Designing a minibinder for a cupin barrel protein

The target is a Cupin 2 conserved barrel domain-containing protein from Actinomycetes.

Target sequence: MHRSYRRSMSTHVHVNRAGDGRHLTAPDADITVLVGGDHTGGAYEVFLVEASRTAPDGPLHAEPWSKSYHVLRGRMLVQAGDTGYELAAGETIAIEAGTMNTFTVLSESADFLLVSAGASHSRFFGDLDAVGRGGDSPGEMDRLLHGVTDRYGVELATGSGAP

Starting binder sequence: RRRYRRRRGGDDDDDEEVERIVEELFERLEELIEEGDPGDEEEIREIFEELNELLKDNPNVRIEMRPAWDKYFPYYYYLLR

All structures and outcomes here are computational predictions, not measurements.

Is the binder predicted to attach better after R62P+P74A? Prediction: No, far less well than the starting design, which serves as the reference. In the binder's third helix, Arg62 forms a salt bridge with target Asp57, and Pro74 rests against target Asp142 and Leu145. The variant has no reliable pose. Proline removes the charge at 62 and may distort the helix, though either replacement could be responsible.

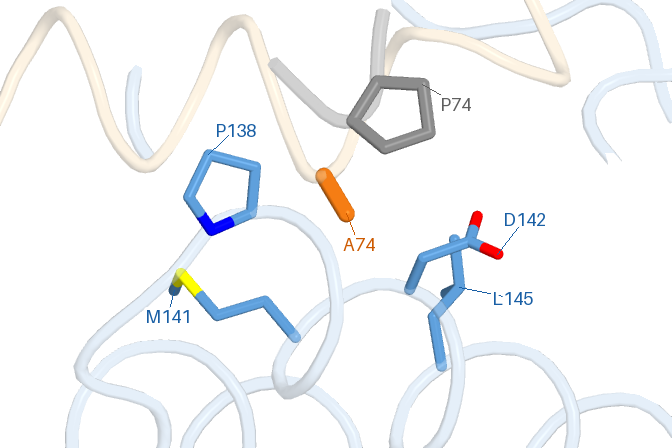
P74A near target Pro138, Met141, Asp142 and Leu145, with the old side chain gray, the new one orange and the target blue. Only one of the repeated predictions is pictured each time, with dashes for its possible hydrogen bonds; a bond that most other predictions lack is treated as absent in the text.

Does the R2L+R5Y variant gain or lose predicted affinity? Prediction: Neither; it is about unchanged. Near the binder's N-terminus, Leu2 gives up arginine's backbone hydrogen bond to target Glu86 and salt bridge to Glu91. Binder Tyr5 takes up contacts with target Leu77, Gly84 and Glu86, perhaps compensating.

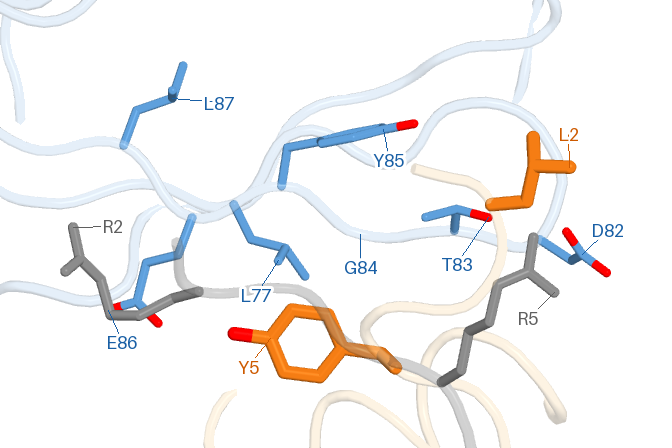
R2L+R5Y beside target Leu77 and Asp82 through Leu87.

Is D70A+P74Y modelled as stronger or weaker than the reference? Prediction: Much weaker, with no trustworthy pose. Binder Asp70, in the third helix, lies against target Pro59 and hydrogen-bonds to the Leu60 backbone. Alanine's side chain cannot make that bond, and tyrosine at 74 may crowd target Leu145.

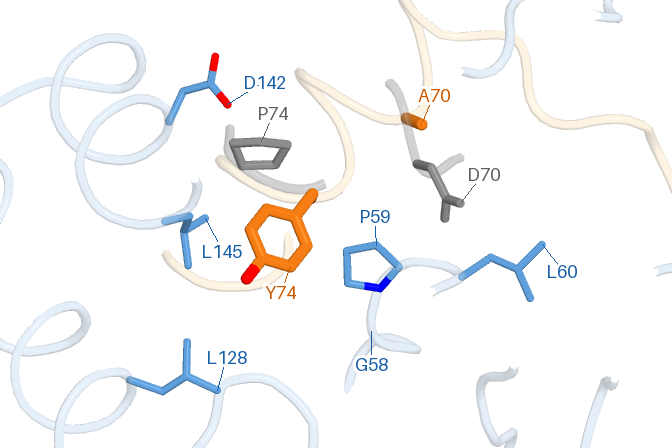
D70A+P74Y laid onto the reference pose, near target Pro59, Leu60, Asp142 and Leu145.

Is A68E+D70N expected to be a stronger binder? Prediction: No, a far weaker one. Binder Asn70 keeps aspartate's contacts, and Glu68 reaches target Gly159 where alanine had no steady partner. However, the pose shifts, and the binder's N-terminal segment loses backbone bonds to target Gly84 and Glu86. Keeping local contacts may not be enough to hold the overall fit.

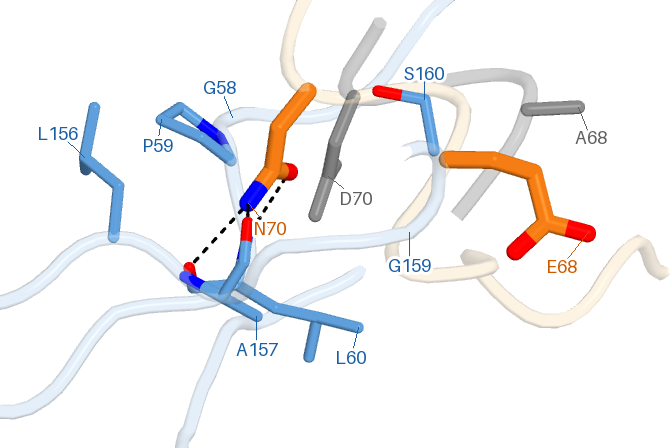
A68E+D70N near target Pro59, Leu60, Ala157 and Gly159.

Verdict on Y4L+Y77A? Prediction: Neutral. Binder Leu4 loses tyrosine's hold on target Leu77, Gly84 and Glu86. In the third helix, binder Ala77 only grazes target Pro27, Met141 and Leu145, where the ring had nestled. The contacts do not explain why these losses cost so little.

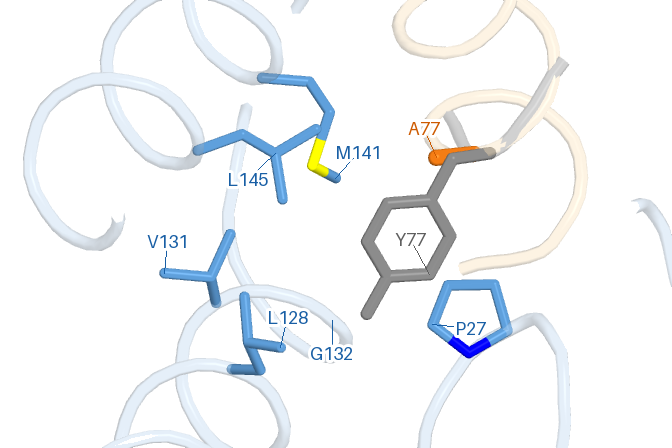
Y77A near target Pro27, Leu128, Gly132, Met141 and Leu145.

Does R5M+D70L improve modelled attachment? Prediction: No, it is far poorer, and the pose is uncertain. Binder Arg5 only brushes target Asp82 and Thr83, so suspicion falls on position 70, where leucine's side chain cannot hydrogen-bond to the target's Leu60 backbone.

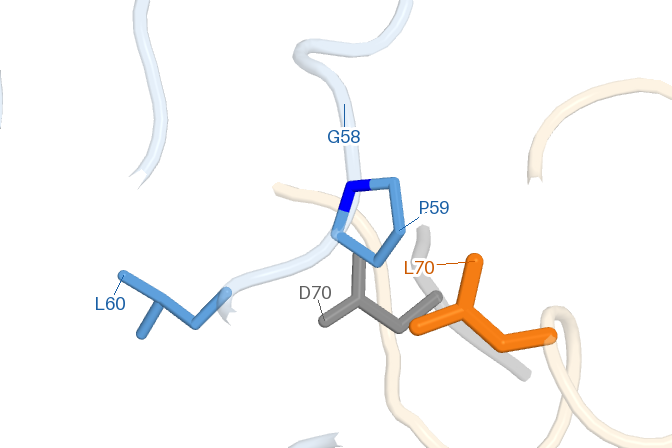
D70L beside target Gly58, Pro59 and Leu60.

Does R1P+E53L gain or lose predicted affinity? Prediction: It gains affinity and becomes the reference. In the binder's second helix, Leu53 trades glutamate's salt bridge with target Arg53 for packing against that residue. Arginine's hydrocarbon stem may suit a nonpolar neighbor. Binder Pro1 skims target Glu86 and Glu91, where arginine had no steady contact, and its share of the gain is unknown.

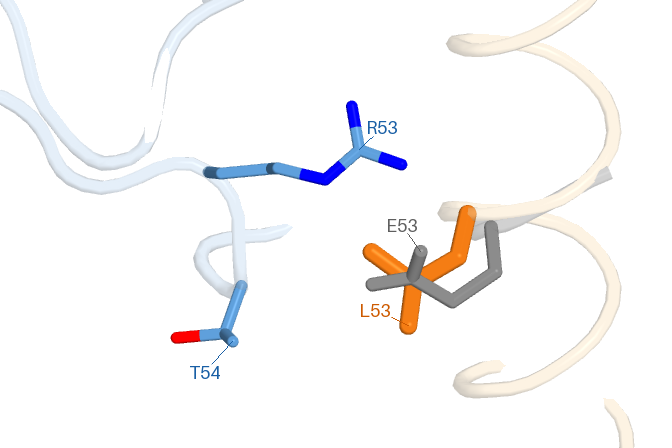
E53L beside target Arg53 and Thr54.

Is F73K+R81E modelled as stronger or weaker than the reference? Prediction: Much weaker. Binder Phe73, in the third helix, lies against target Pro27, Pro59 and Leu145, while lysine keeps only Pro59, probably a poor cover for this nonpolar patch. At the binder's C-terminus, Glu81 also loses arginine's hydrogen bonds to the target's Gly134 and Gly135 backbone.

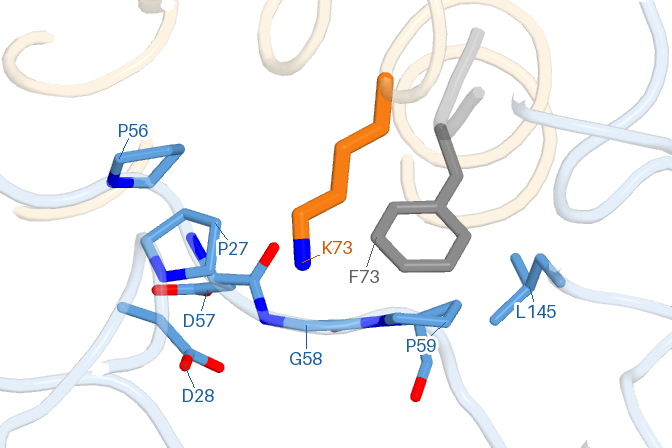
F73K among target Pro27, Pro56, Pro59 and Leu145.

Is R6H+L80V expected to bind more strongly? Prediction: No, about as well. In a binder loop, His6 loses arginine's salt bridge to target Asp82 but keeps the packing and backbone bond. Binder Val80, shorter than leucine, hardly reaches target Pro56. Both losses seem tolerable.

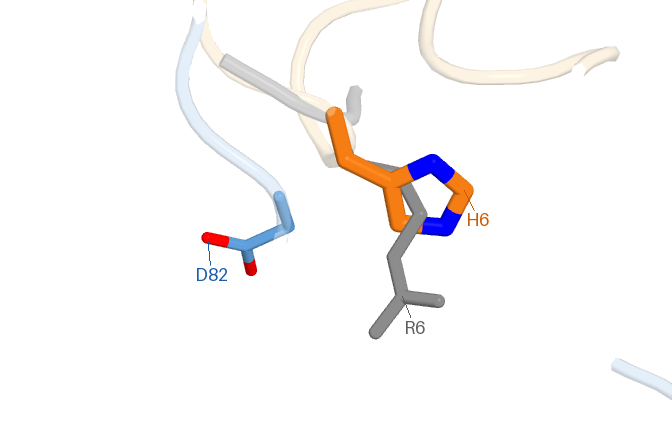
R6H beside target Asp82.

Verdict on R3E+R66K? Prediction: Beneficial, and both replacements enter the reference. In the binder's strand, Glu3 lies against target Tyr85 as arginine did. In the third helix, Lys66 gives up the salt bridge to target Asp57 and hydrogen bond to Gln79, keeps its Gly58 and Leu60 contacts, and adds packing with Pro59 and Thr102. Slimmer lysine may fit better, though neither replacement is tested alone.

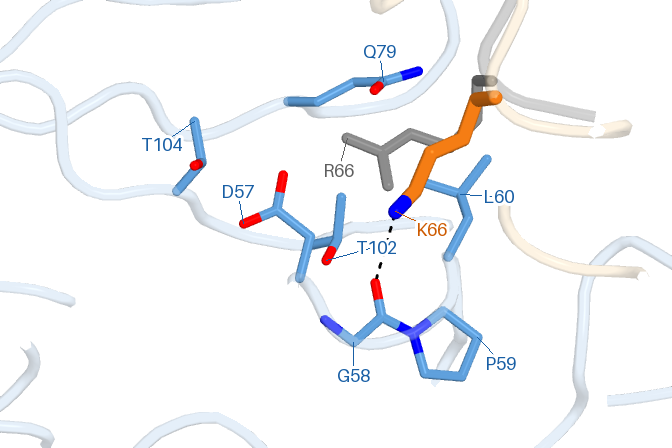
R66K among target Asp57, Gly58, Pro59, Leu60, Gln79 and Thr102.

Is attachment predicted to improve after L53E+Y75D? Prediction: No, it falls sharply. Binder Glu53 restores the salt bridge to target Arg53, but in the third helix Asp75 loses most of tyrosine's contact with target Pro138. Binder Asn52 and Lys56 also lose bonds to the target's loop backbone. The salt bridge seems insufficient to offset the lost packing.

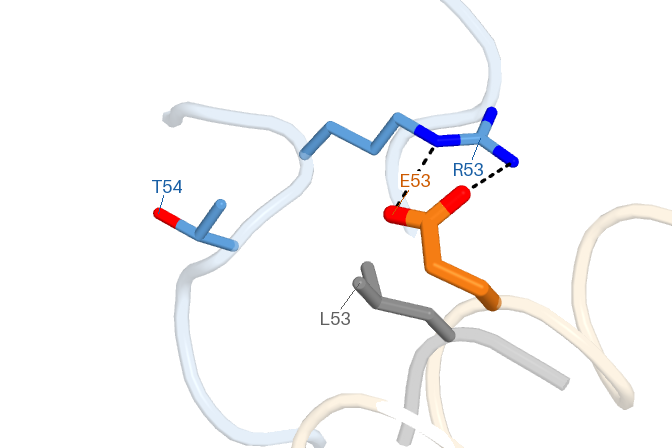
L53E beside target Arg53 and Thr54.

Does K56E+D70F gain or lose predicted affinity? Prediction: It loses a great deal, and no dependable pose emerges. Binder Lys56, in the second helix, pairs with target Asp57 and hydrogen-bonds to Thr104 and the Arg53 and Ala55 backbone. Glutamate reverses its charge, while phenylalanine removes the polar side chain at 70. Either could be damaging.

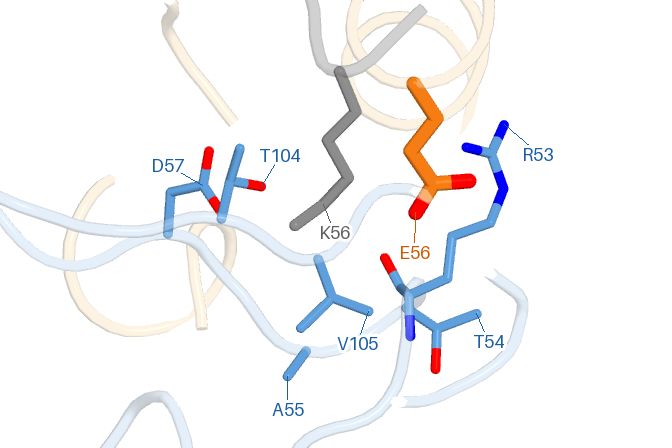
K56E laid onto the reference pose, near target Arg53, Ala55, Asp57 and Thr104.

Is N52Y+F73Y modelled as stronger or weaker than the reference? Prediction: Weaker. Binder Asn52, in the second helix, hydrogen-bonds to the backbone of target Thr54, Ala55 and Asp57, and tyrosine keeps only the Thr54 bond. Binder Tyr73 loses contact with target Pro27. Both sites may prefer the smaller original side chain.

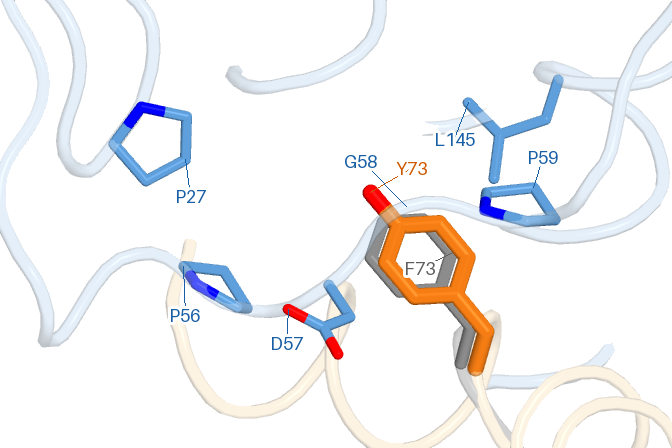
F73Y near target Pro27, Asp57, Gly58 and Pro59.

Is R5Y+K56D expected to be a stronger binder? Prediction: No, a much weaker one. Binder Asp56 forms a salt bridge with target Arg53 but loses lysine's hydrogen bonds and its pairing with target Asp57. Binder Tyr5 swaps a hydrogen bond to target Thr83 for packing. Since R5Y appeared in a neutral variant earlier, K56D is the likelier cause.

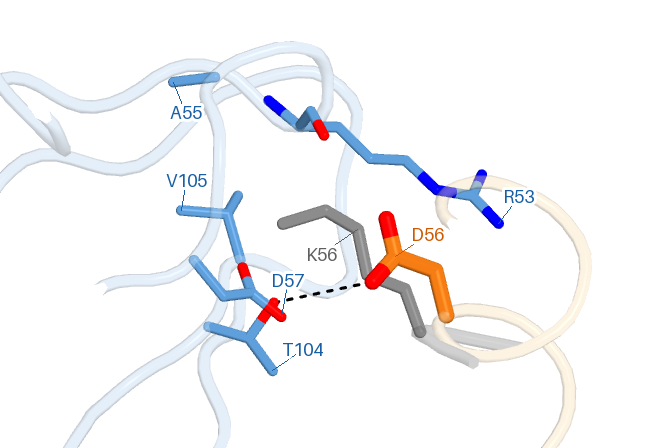
K56D near target Arg53, Ala55, Asp57 and Thr104.

Verdict on E3D+Y75K? Prediction: Detrimental. Binder Asp3 still touches target Tyr85, and binder Lys75 still touches target Pro138, so the contacts offer no clear explanation. A flat ring may cover proline better than a flexible charged chain.

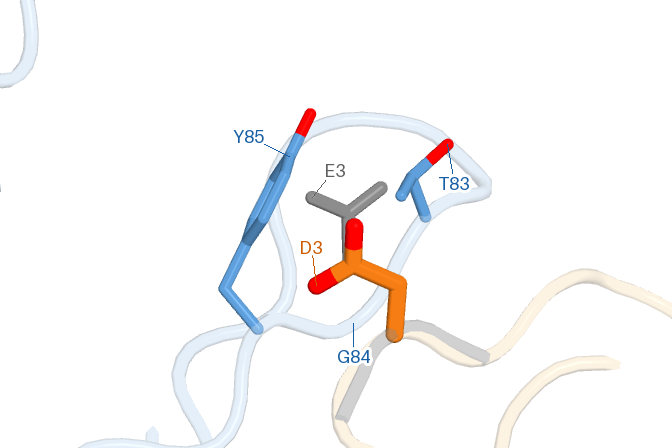
E3D beside target Thr83, Gly84 and Tyr85.

Does the binder attach better in the model after R2D+K56E? Prediction: No, far less well. Binder Glu56 pairs with target Arg53, but loses lysine's bonds to the loop backbone and sits near the like charge of target Asp57. Binder Asp2 loses arginine's contacts with target Glu86 and Glu91. Repulsion plausibly contributes at both sites.

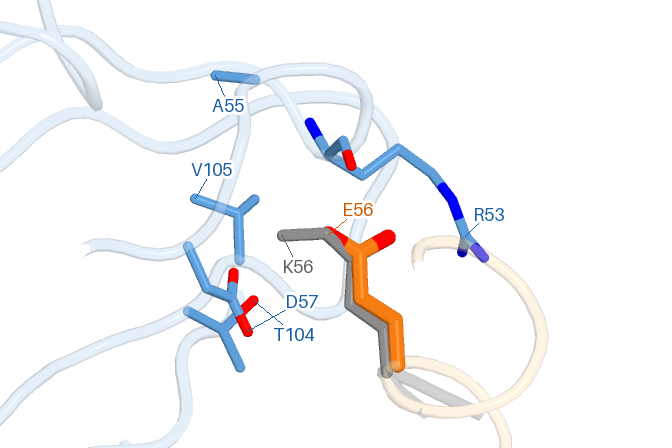
K56E near target Arg53, Ala55, Asp57 and Thr104.

Does K66T+Y78S gain or lose predicted affinity? Prediction: It loses heavily, and the pose shifts. Binder Thr66 loses lysine's contacts with target Gly58, Pro59, Leu60 and Thr102. Further along that helix, Ser78 loses tyrosine's packing against target Asp136, Ser137, Pro138 and Met141. Both side chains are probably too short to reach.

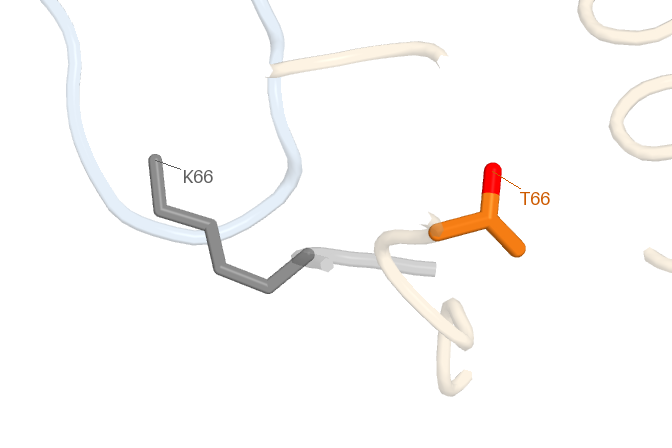
K66T with the reference binder laid onto the new pose, where no target residue is close enough to draw.

The best design overall carries R1P+R3E+E53L+R66K. It is predicted to bind better than the start, with a confidently modelled interface.

Final binder sequence: PREYRRRRGGDDDDDEEVERIVEELFERLEELIEEGDPGDEEEIREIFEELNLLLKDNPNVRIEMKPAWDKYFPYYYYLLR

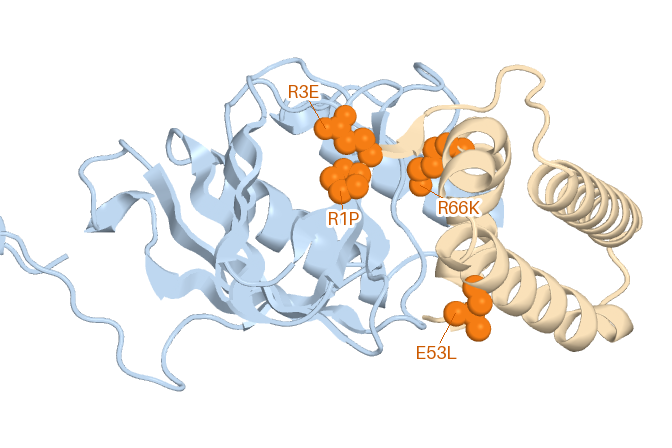
The final complex, with the target pale blue, the binder pale orange and side chains that differ from the start as orange spheres.

The predictions favor a binder that grips the target's loop from Arg53 to Leu60, although paired replacements leave each position's role an inference. On the binder, that means hydrogen-bonding Asn52 and Asp70, nonpolar Leu53, and long, positive side chains at Lys56, Arg62 and Lys66. They also favor rings against the target's prolines and nearby nonpolar surface: binder Phe73 at Pro27 and Pro59, Pro74 at Leu145, and Tyr75 and Tyr78 at Pro138.

The binder's N-terminal strand, which pairs with the target around Gly84 and Glu86, appears more forgiving, as do binder positions 77 and 80. The predictions argue against an acidic residue at binder position 56, replacing Asp70, proline at 62, charges at 73 or 75, and short side chains at 66 and 78.